# A nanobody against a bacterial PPC domain-containing protein

Target sequence: MEYLQEENRYLLKLQRGEPVIDSLLRFFTREKIDTGFVRAIGALKNVELGYFDFATKVYLRNKFPATYELLSFQGNISLVDGFPFCHAHVVLGEPTFHTIGGHLFEAEVAVTFEALIEKSSRLVTRKFDPETGLKLWQLG

Starting nanobody, numbered sequentially along the chain: QVQLVESGGGLVQAGGSLRLSCAASGFTSGISAMAWYRQAPGKEREWVAAINLYTSETKYADSVKGRFTISRDNAKNTVYLQMNSLKPEDTAVYYCYVRNSDFYWGQGTQVTVSA

In silico complex, binder last:
Amino acid sequence: MEYLQEENRYLLKLQRGEPVIDSLLRFFTREKIDTGFVRAIGALKNVELGYFDFATKVYLRNKFPATYELLSFQGNISLVDGFPFCHAHVVLGEPTFHTIGGHLFEAEVAVTFEALIEKSSRLVTRKFDPETGLKLWQLG
Amino acid sequence: QVQLVESGGGLVQAGGSLRLSCAASGFTSGISAMAWYRQAPGKEREWVAAINLYTSETKYADSVKGRFTISRDNAKNTVYLQMNSLKPEDTAVYYCYVRNSDFYWGQGTQVTVSA
Repeated sequence: MEYLQEENRYLLKLQRGEPVIDSLLRFFTREKIDTGFVRAIGALKNVELGYFDFATKVYLRNKFPATYELLSFQGNISLVDGFPFCHAHVVLGEPTFHTIGGHLFEAEVAVTFEALIEKSSRLVTRKFDPETGLKLWQLG
Repeated sequence: QVQLVESGGGLVQAGGSLRLSCAASGFTSGISAMAWYRQAPGKEREWVAAINLYTSETKYADSVKGRFTISRDNAKNTVYLQMNSLKPEDTAVYYCYVRNSDFYWGQGTQVTVSA
């Protein structure tokens, strides 16, 4: 990975073959980015997506081994148990120009992953939500 | 597929010690952090301690600082909670908790501290 820093903003590039979420979490840990946002474009493969089924409180999960255009990566960074956590959703483009998307569990960089990361000065944590069984943002 | 196995719970007298273990298996991606939570009867589950698996940095709830120590086995996906100077208010089911891009709970292990 390569990056440049300008104040509270980071321009980050992940290399072909790097795991996206793991690489981002290592970067946030090293740079002490506890709260913030990530947006990115690129190309990914071996993508694992989720859809949260509210009725069962379980993610439907699927793995997509092909290579996709990363049309949108929208993520936020917050603290869980005192350490950085990345919650991200993606939109992926197919050769037919149809799209798939969902919650991103992980993916491999197929060509590039080019990101803007904005560190917030305000701390956000996540708290267990009994209604969903998920850890959701706690603001205040 | 993903499994967390807690062990080491039991009955102990106040002032005593126990060591809990949590072994994680079935993960296809890296684990970024592991934590211990506990739940006393009639209460909500509360955070106890956590360890970052990239750096080995540890964090503790105020109620256990100085008495409990979280640690890891570098050769295994196993985390320990050394609990010293136990008090009756430490009585709870202790849960292992693991995260990467999702959250996983163990089945829990009972710790009972008698007066």

None of these binders has been made or assayed, so every structure and binding effect here is a prediction.

## The CDR2 and CDR3 loops

What do the binder mutations N52Y in CDR2 and R99Y in CDR3 do together?

Result: The variant is predicted to bind worse, so the starting design remains the parent sequence. Y52 adds contacts with target T29 and P84. Y99 hydrogen-bonds to target D81 but gives up arginine's bonds to the backbone of target V80, F83 and P84. That loss is a plausible cause, though neither mutation is tried alone.

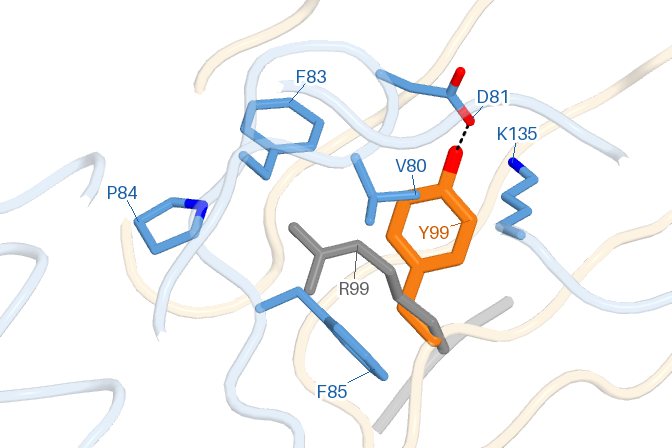
R99Y near target V80, D81, F83 and P84, with the old side chain gray, the new one orange and target residues blue. Throughout, dashed lines are the polar contacts of just the one model drawn; only those that persist from model to model count as bonds in the text.

How does the binder respond to Y54L with T58S, both in CDR2?

Result: Predicted binding is worse, and both are dropped. Leucine still touches the target helix at L25 and R26, but lacks the hydroxyl that bonds to target D22. Binder position 58 only grazes target F83 either way, making Y54L the likelier cause.

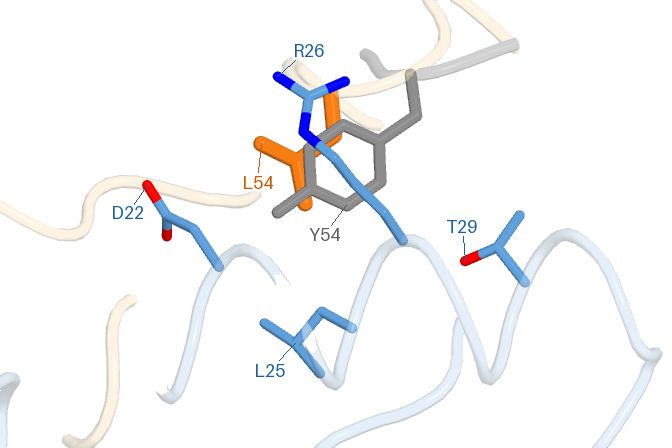
Y54L beside target D22, L25, R26 and T29.

What if T58S is paired with F103V in CDR3?

Result: This pair is also predicted to bind worse than the parent sequence. Binder F103 rests against target F85 and K135, while the shorter valine makes no lasting contact. The missing ring probably matters, although T58S could contribute.

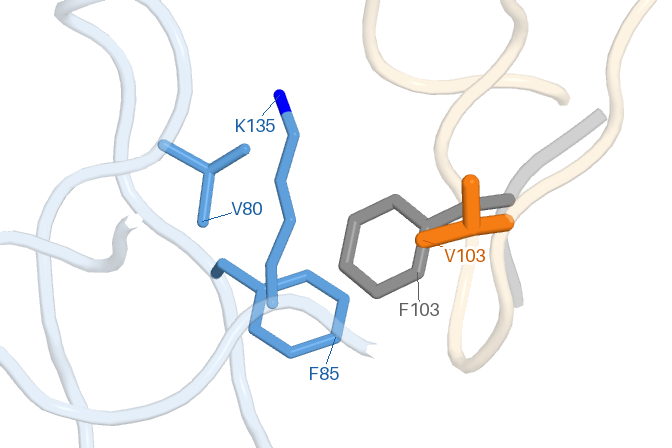
F103V near target V80, F85 and K135.

## The CDR1 and CDR2 loops

What comes of S29R in CDR1 with T55D in CDR2?

Result: The variant is predicted to bind better and becomes the parent sequence. Serine had no stable partner, whereas arginine forms a salt bridge with target E48 and touches E106, despite the like charge of target R61 nearby. Binder D55 settles against target T29, which also gains a hydrogen bond from binder N52. Either mutation, or both, may be responsible.

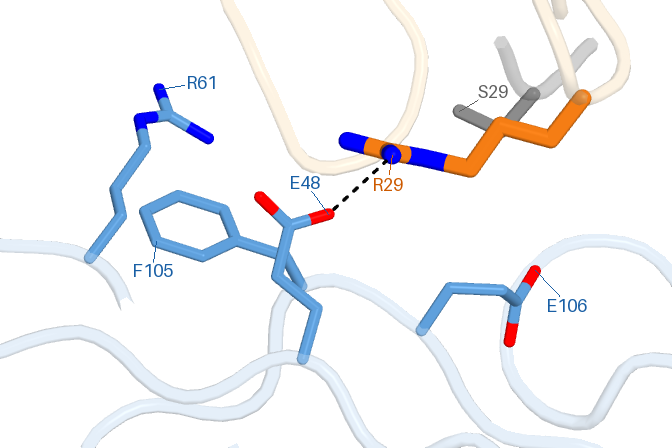
S29R among target E48, R61, F105 and E106.

What happens with R29N and Y54W in the same two loops?

Result: Predicted binding is far worse, and neither is kept. No reliable pose emerges, so the new contacts are unknown. Asparagine cannot form a salt bridge with target E48, and tryptophan lacks the hydroxyl that meets target D22.

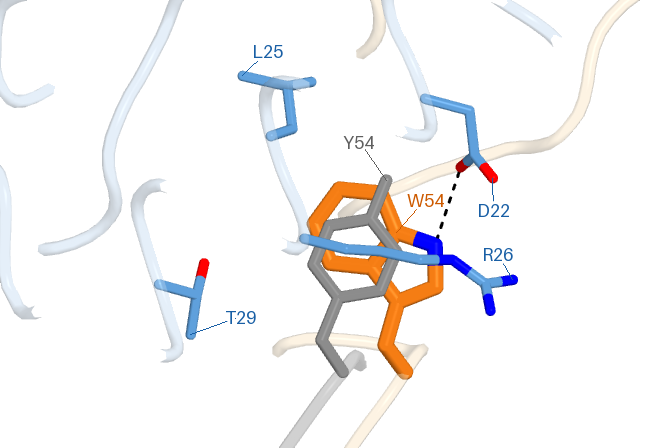
Y54W beside target D22, L25, R26 and T29.

## The surface around target D81

What does Y97K do at the base of CDR3?

Result: It is predicted to bind better and joins the parent sequence. Tyrosine hydrogen-bonded to target K135, while lysine forms a salt bridge with target D81. Pairing with that acid appears to outweigh both the lost bond and the positive charge of K135 close by.

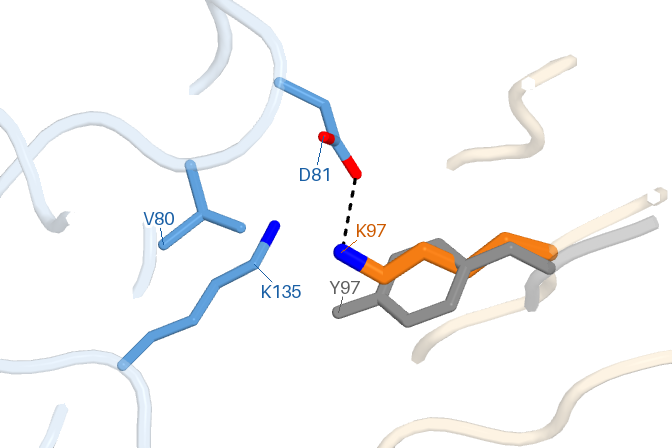
Y97K near target V80, D81 and K135.

What about A35H, at the end of CDR1?

Result: This variant is predicted to bind far worse and is set aside. Histidine touches target D81 as alanine did, but binder Y37, W47 and K97 all lose their close packing against it. The larger side chain probably crowds D81 out of its niche.

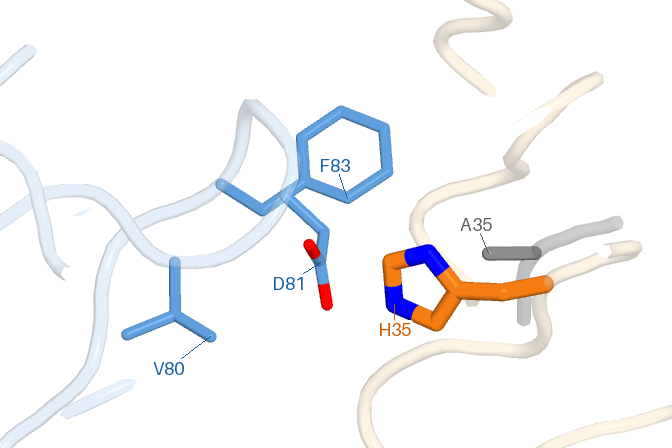
A35H near target V80, D81 and F83.

## The target helix around D22

How does Y54R in CDR2 fare?

Result: The binder is predicted to bind far worse, and tyrosine stays. The complex is too uncertain to read contacts from. Arginine could in principle pair with target D22, but it replaces a flat ring and may be repelled by target R26.

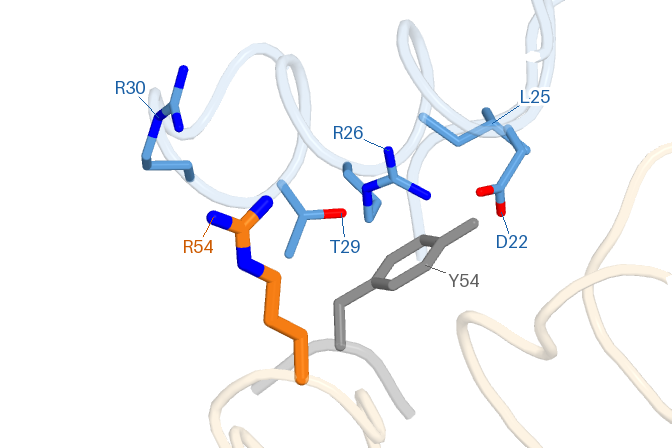
Y54R beside target D22, L25, R26, T29 and R30.

And Y54L on its own?

Result: Predicted binding is again far worse than for the parent sequence. Leucine keeps contact with target L25, R26 and T29 but loses D22 entirely. This step isolates the mutation and suggests that hydrophobic contact alone cannot replace tyrosine's reach and hydrogen bond.

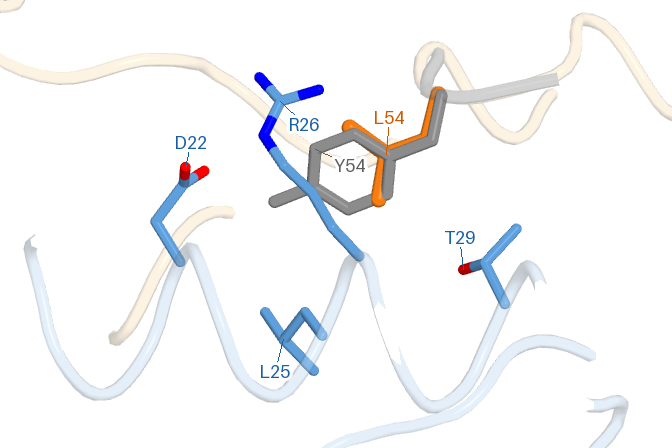
Y54L beside target D22, L25, R26 and T29.

## The edge at target R61

What does D102E change in CDR3?

Result: It is predicted to bind about as well, so the parent sequence keeps aspartate. Both acids form a salt bridge with target R61 and lie against F105. This site seems to tolerate the extra methylene group.

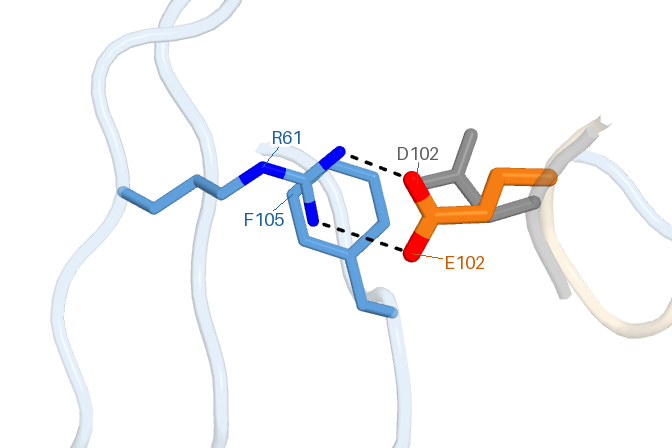
D102E beside target R61 and F105.

## The loops near target F83 and E48

What follows from G30S in CDR1 with N52P in CDR2?

Result: The pair is predicted to bind far worse and is discarded. No dependable binding arrangement is found. Proline cannot reproduce asparagine's hydrogen bond to target T29 and may distort CDR2, but an effect of G30S, near target D22, cannot be excluded.

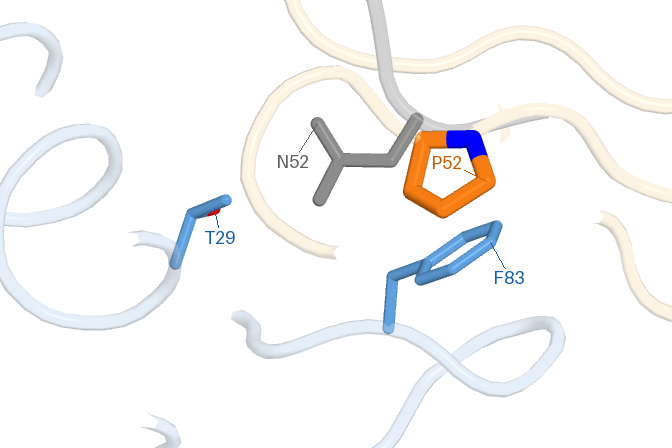
N52P near target T29 and F83, with the variant laid onto the parent sequence's pose.

How about R29G in CDR1 with I51P in CDR2?

Result: Here too predicted binding is far worse, leaving the parent sequence unchanged. The binder's placement is uncertain. Glycine removes the side chain that pairs with target E48. Binder I51 only brushes target F83, so any harm from proline may come through the shape of the backbone.

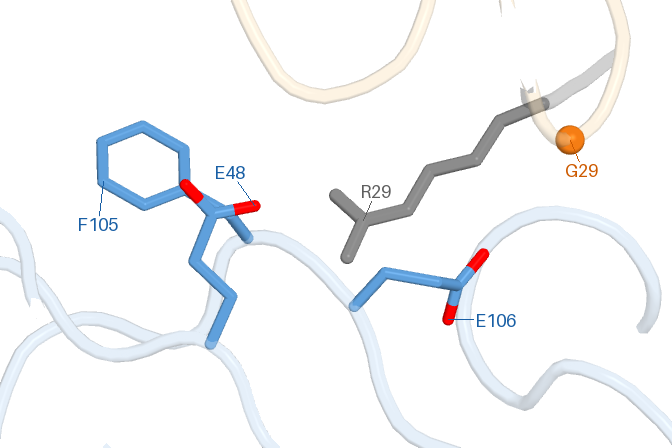
R29G near target E48, F105 and E106, with the variant laid onto the parent sequence's pose.

What do G30A and A33V do within CDR1?

Result: Together they are predicted to bind better, and both enter the parent sequence. Valine makes firm contact with target F83, which alanine scarcely reached, and binder R99 gains a salt bridge with target D81. Binder A30 only skims target D22 and R26. A closer hydrophobic fit at F83 is a reasonable explanation, but the two effects are not separated.

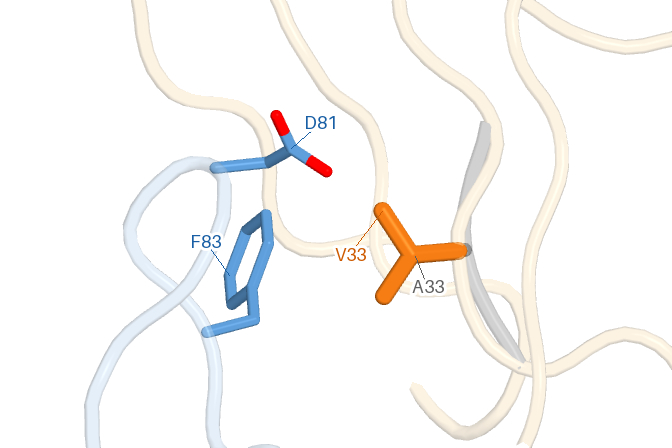
A33V near target D81 and F83.

## Contacts across the three loops

What is the effect of D55N in CDR2 with S101V in CDR3?

Result: Predicted binding is essentially unchanged, and the parent sequence stands. Asparagine touches target T29 as aspartate did. Valine loses serine's hydrogen bond to the backbone of target F105 but adds contact with E106, while binder R99 loses its salt bridge with target D81. Gains and losses may offset each other.

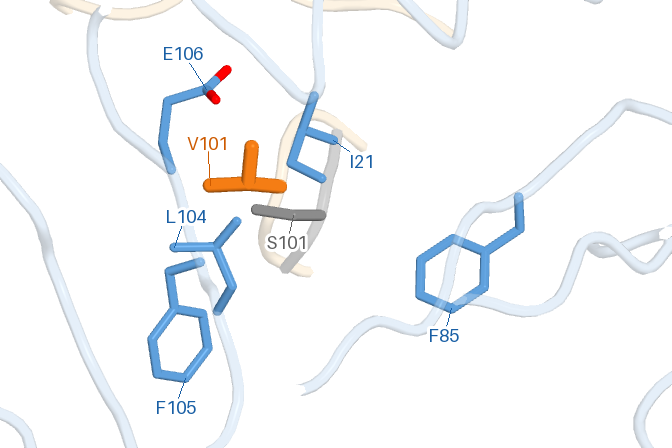
S101V among target I21, F85, L104, F105 and E106.

What if R29F in CDR1 accompanies K97Y in CDR3?

Result: The combination is predicted to bind worse and is not kept. Phenylalanine finds no steady partner, and tyrosine hydrogen-bonds to target D81 and K135. The salt bridges these positions made with target E48 and D81 both vanish, which fits the earlier predicted preference for lysine at binder position 97.

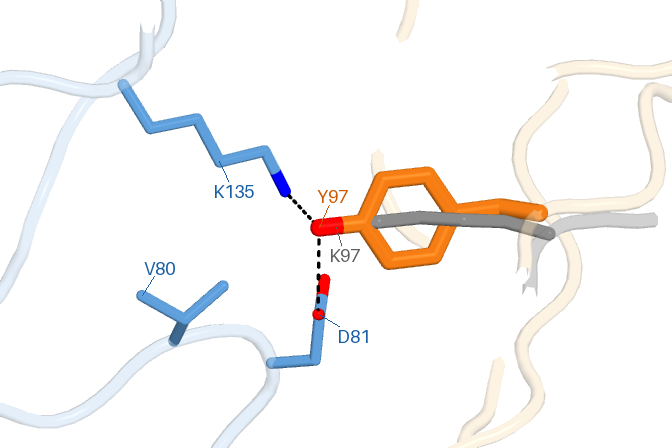
K97Y near target V80, D81 and K135.

How do Y54K in CDR2 and S101W in CDR3 work out?

Result: This variant is predicted to bind far worse, so neither is adopted. Lysine forms a salt bridge with target D22, but sits near the positive R26 and loses tyrosine's packing along the helix. Tryptophan gives up the bond to the target F105 backbone and reaches target Y59, H87 and R126, among others. Binder N52 and D55 lose their hold on target T29, suggesting a shifted pose that the new contacts do not make up for.

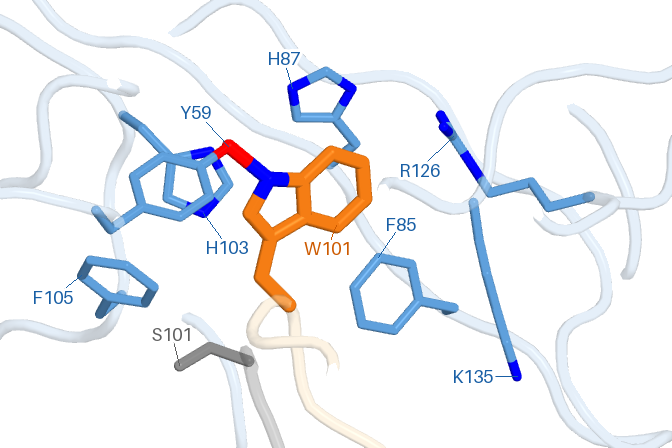
S101W among target Y59, F85, H87, H103, F105 and R126, with the old binder laid onto the new pose.

## The whole interface

The best design carries S29R, G30A, A33V, T55D and Y97K. It is predicted to bind far better than the starting nanobody, and its modelled interface is confident.

Final sequence: QVQLVESGGGLVQAGGSLRLSCAASGFTRAISVMAWYRQAPGKEREWVAAINLYDSETKYADSVKGRFTISRDNAKNTVYLQMNSLKPEDTAVYYCKVRNSDFYWGQGTQVTVSA

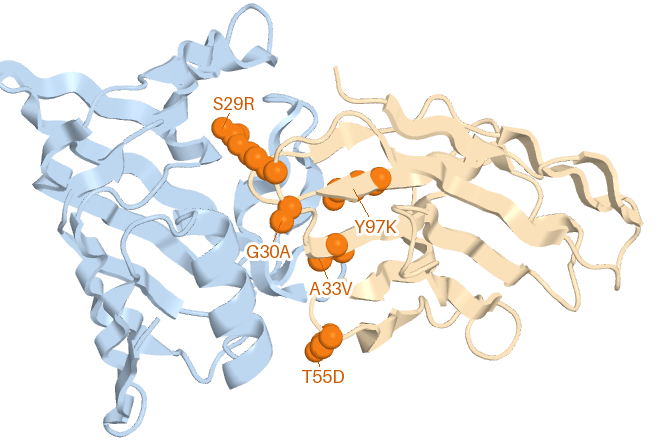
The final complex, with the target pale blue, the binder pale orange and side chains that differ from the start as orange spheres.

What does this target want from a binder?

Around target D81, the predictions favor positive charge and room to fit: binder K97 and R99 form salt bridges, Y37 supplies a hydrogen bond and A35 stays small. Binder R99 also bonds to the neighboring target backbone. Hydrophobic contact comes from binder V33 against target F83, and from binder F103 against target V80 and F85.

At the target's D22 helix, the predictions favor tyrosine at binder position 54 over every replacement tried, with binder N52 bonding to target T29. At the edges they favor complementary charges: arginine at binder position 29 for target E48, and either acid at 102 for target R61. Binder positions 55 and 101 appear to tolerate modest changes.

The predictions argue most directly against replacing binder Y54 or putting histidine at 35. On evidence from paired mutations only, they also discourage removing binder R29, R99 or F103, placing proline at 51 or 52, and putting tryptophan at 101.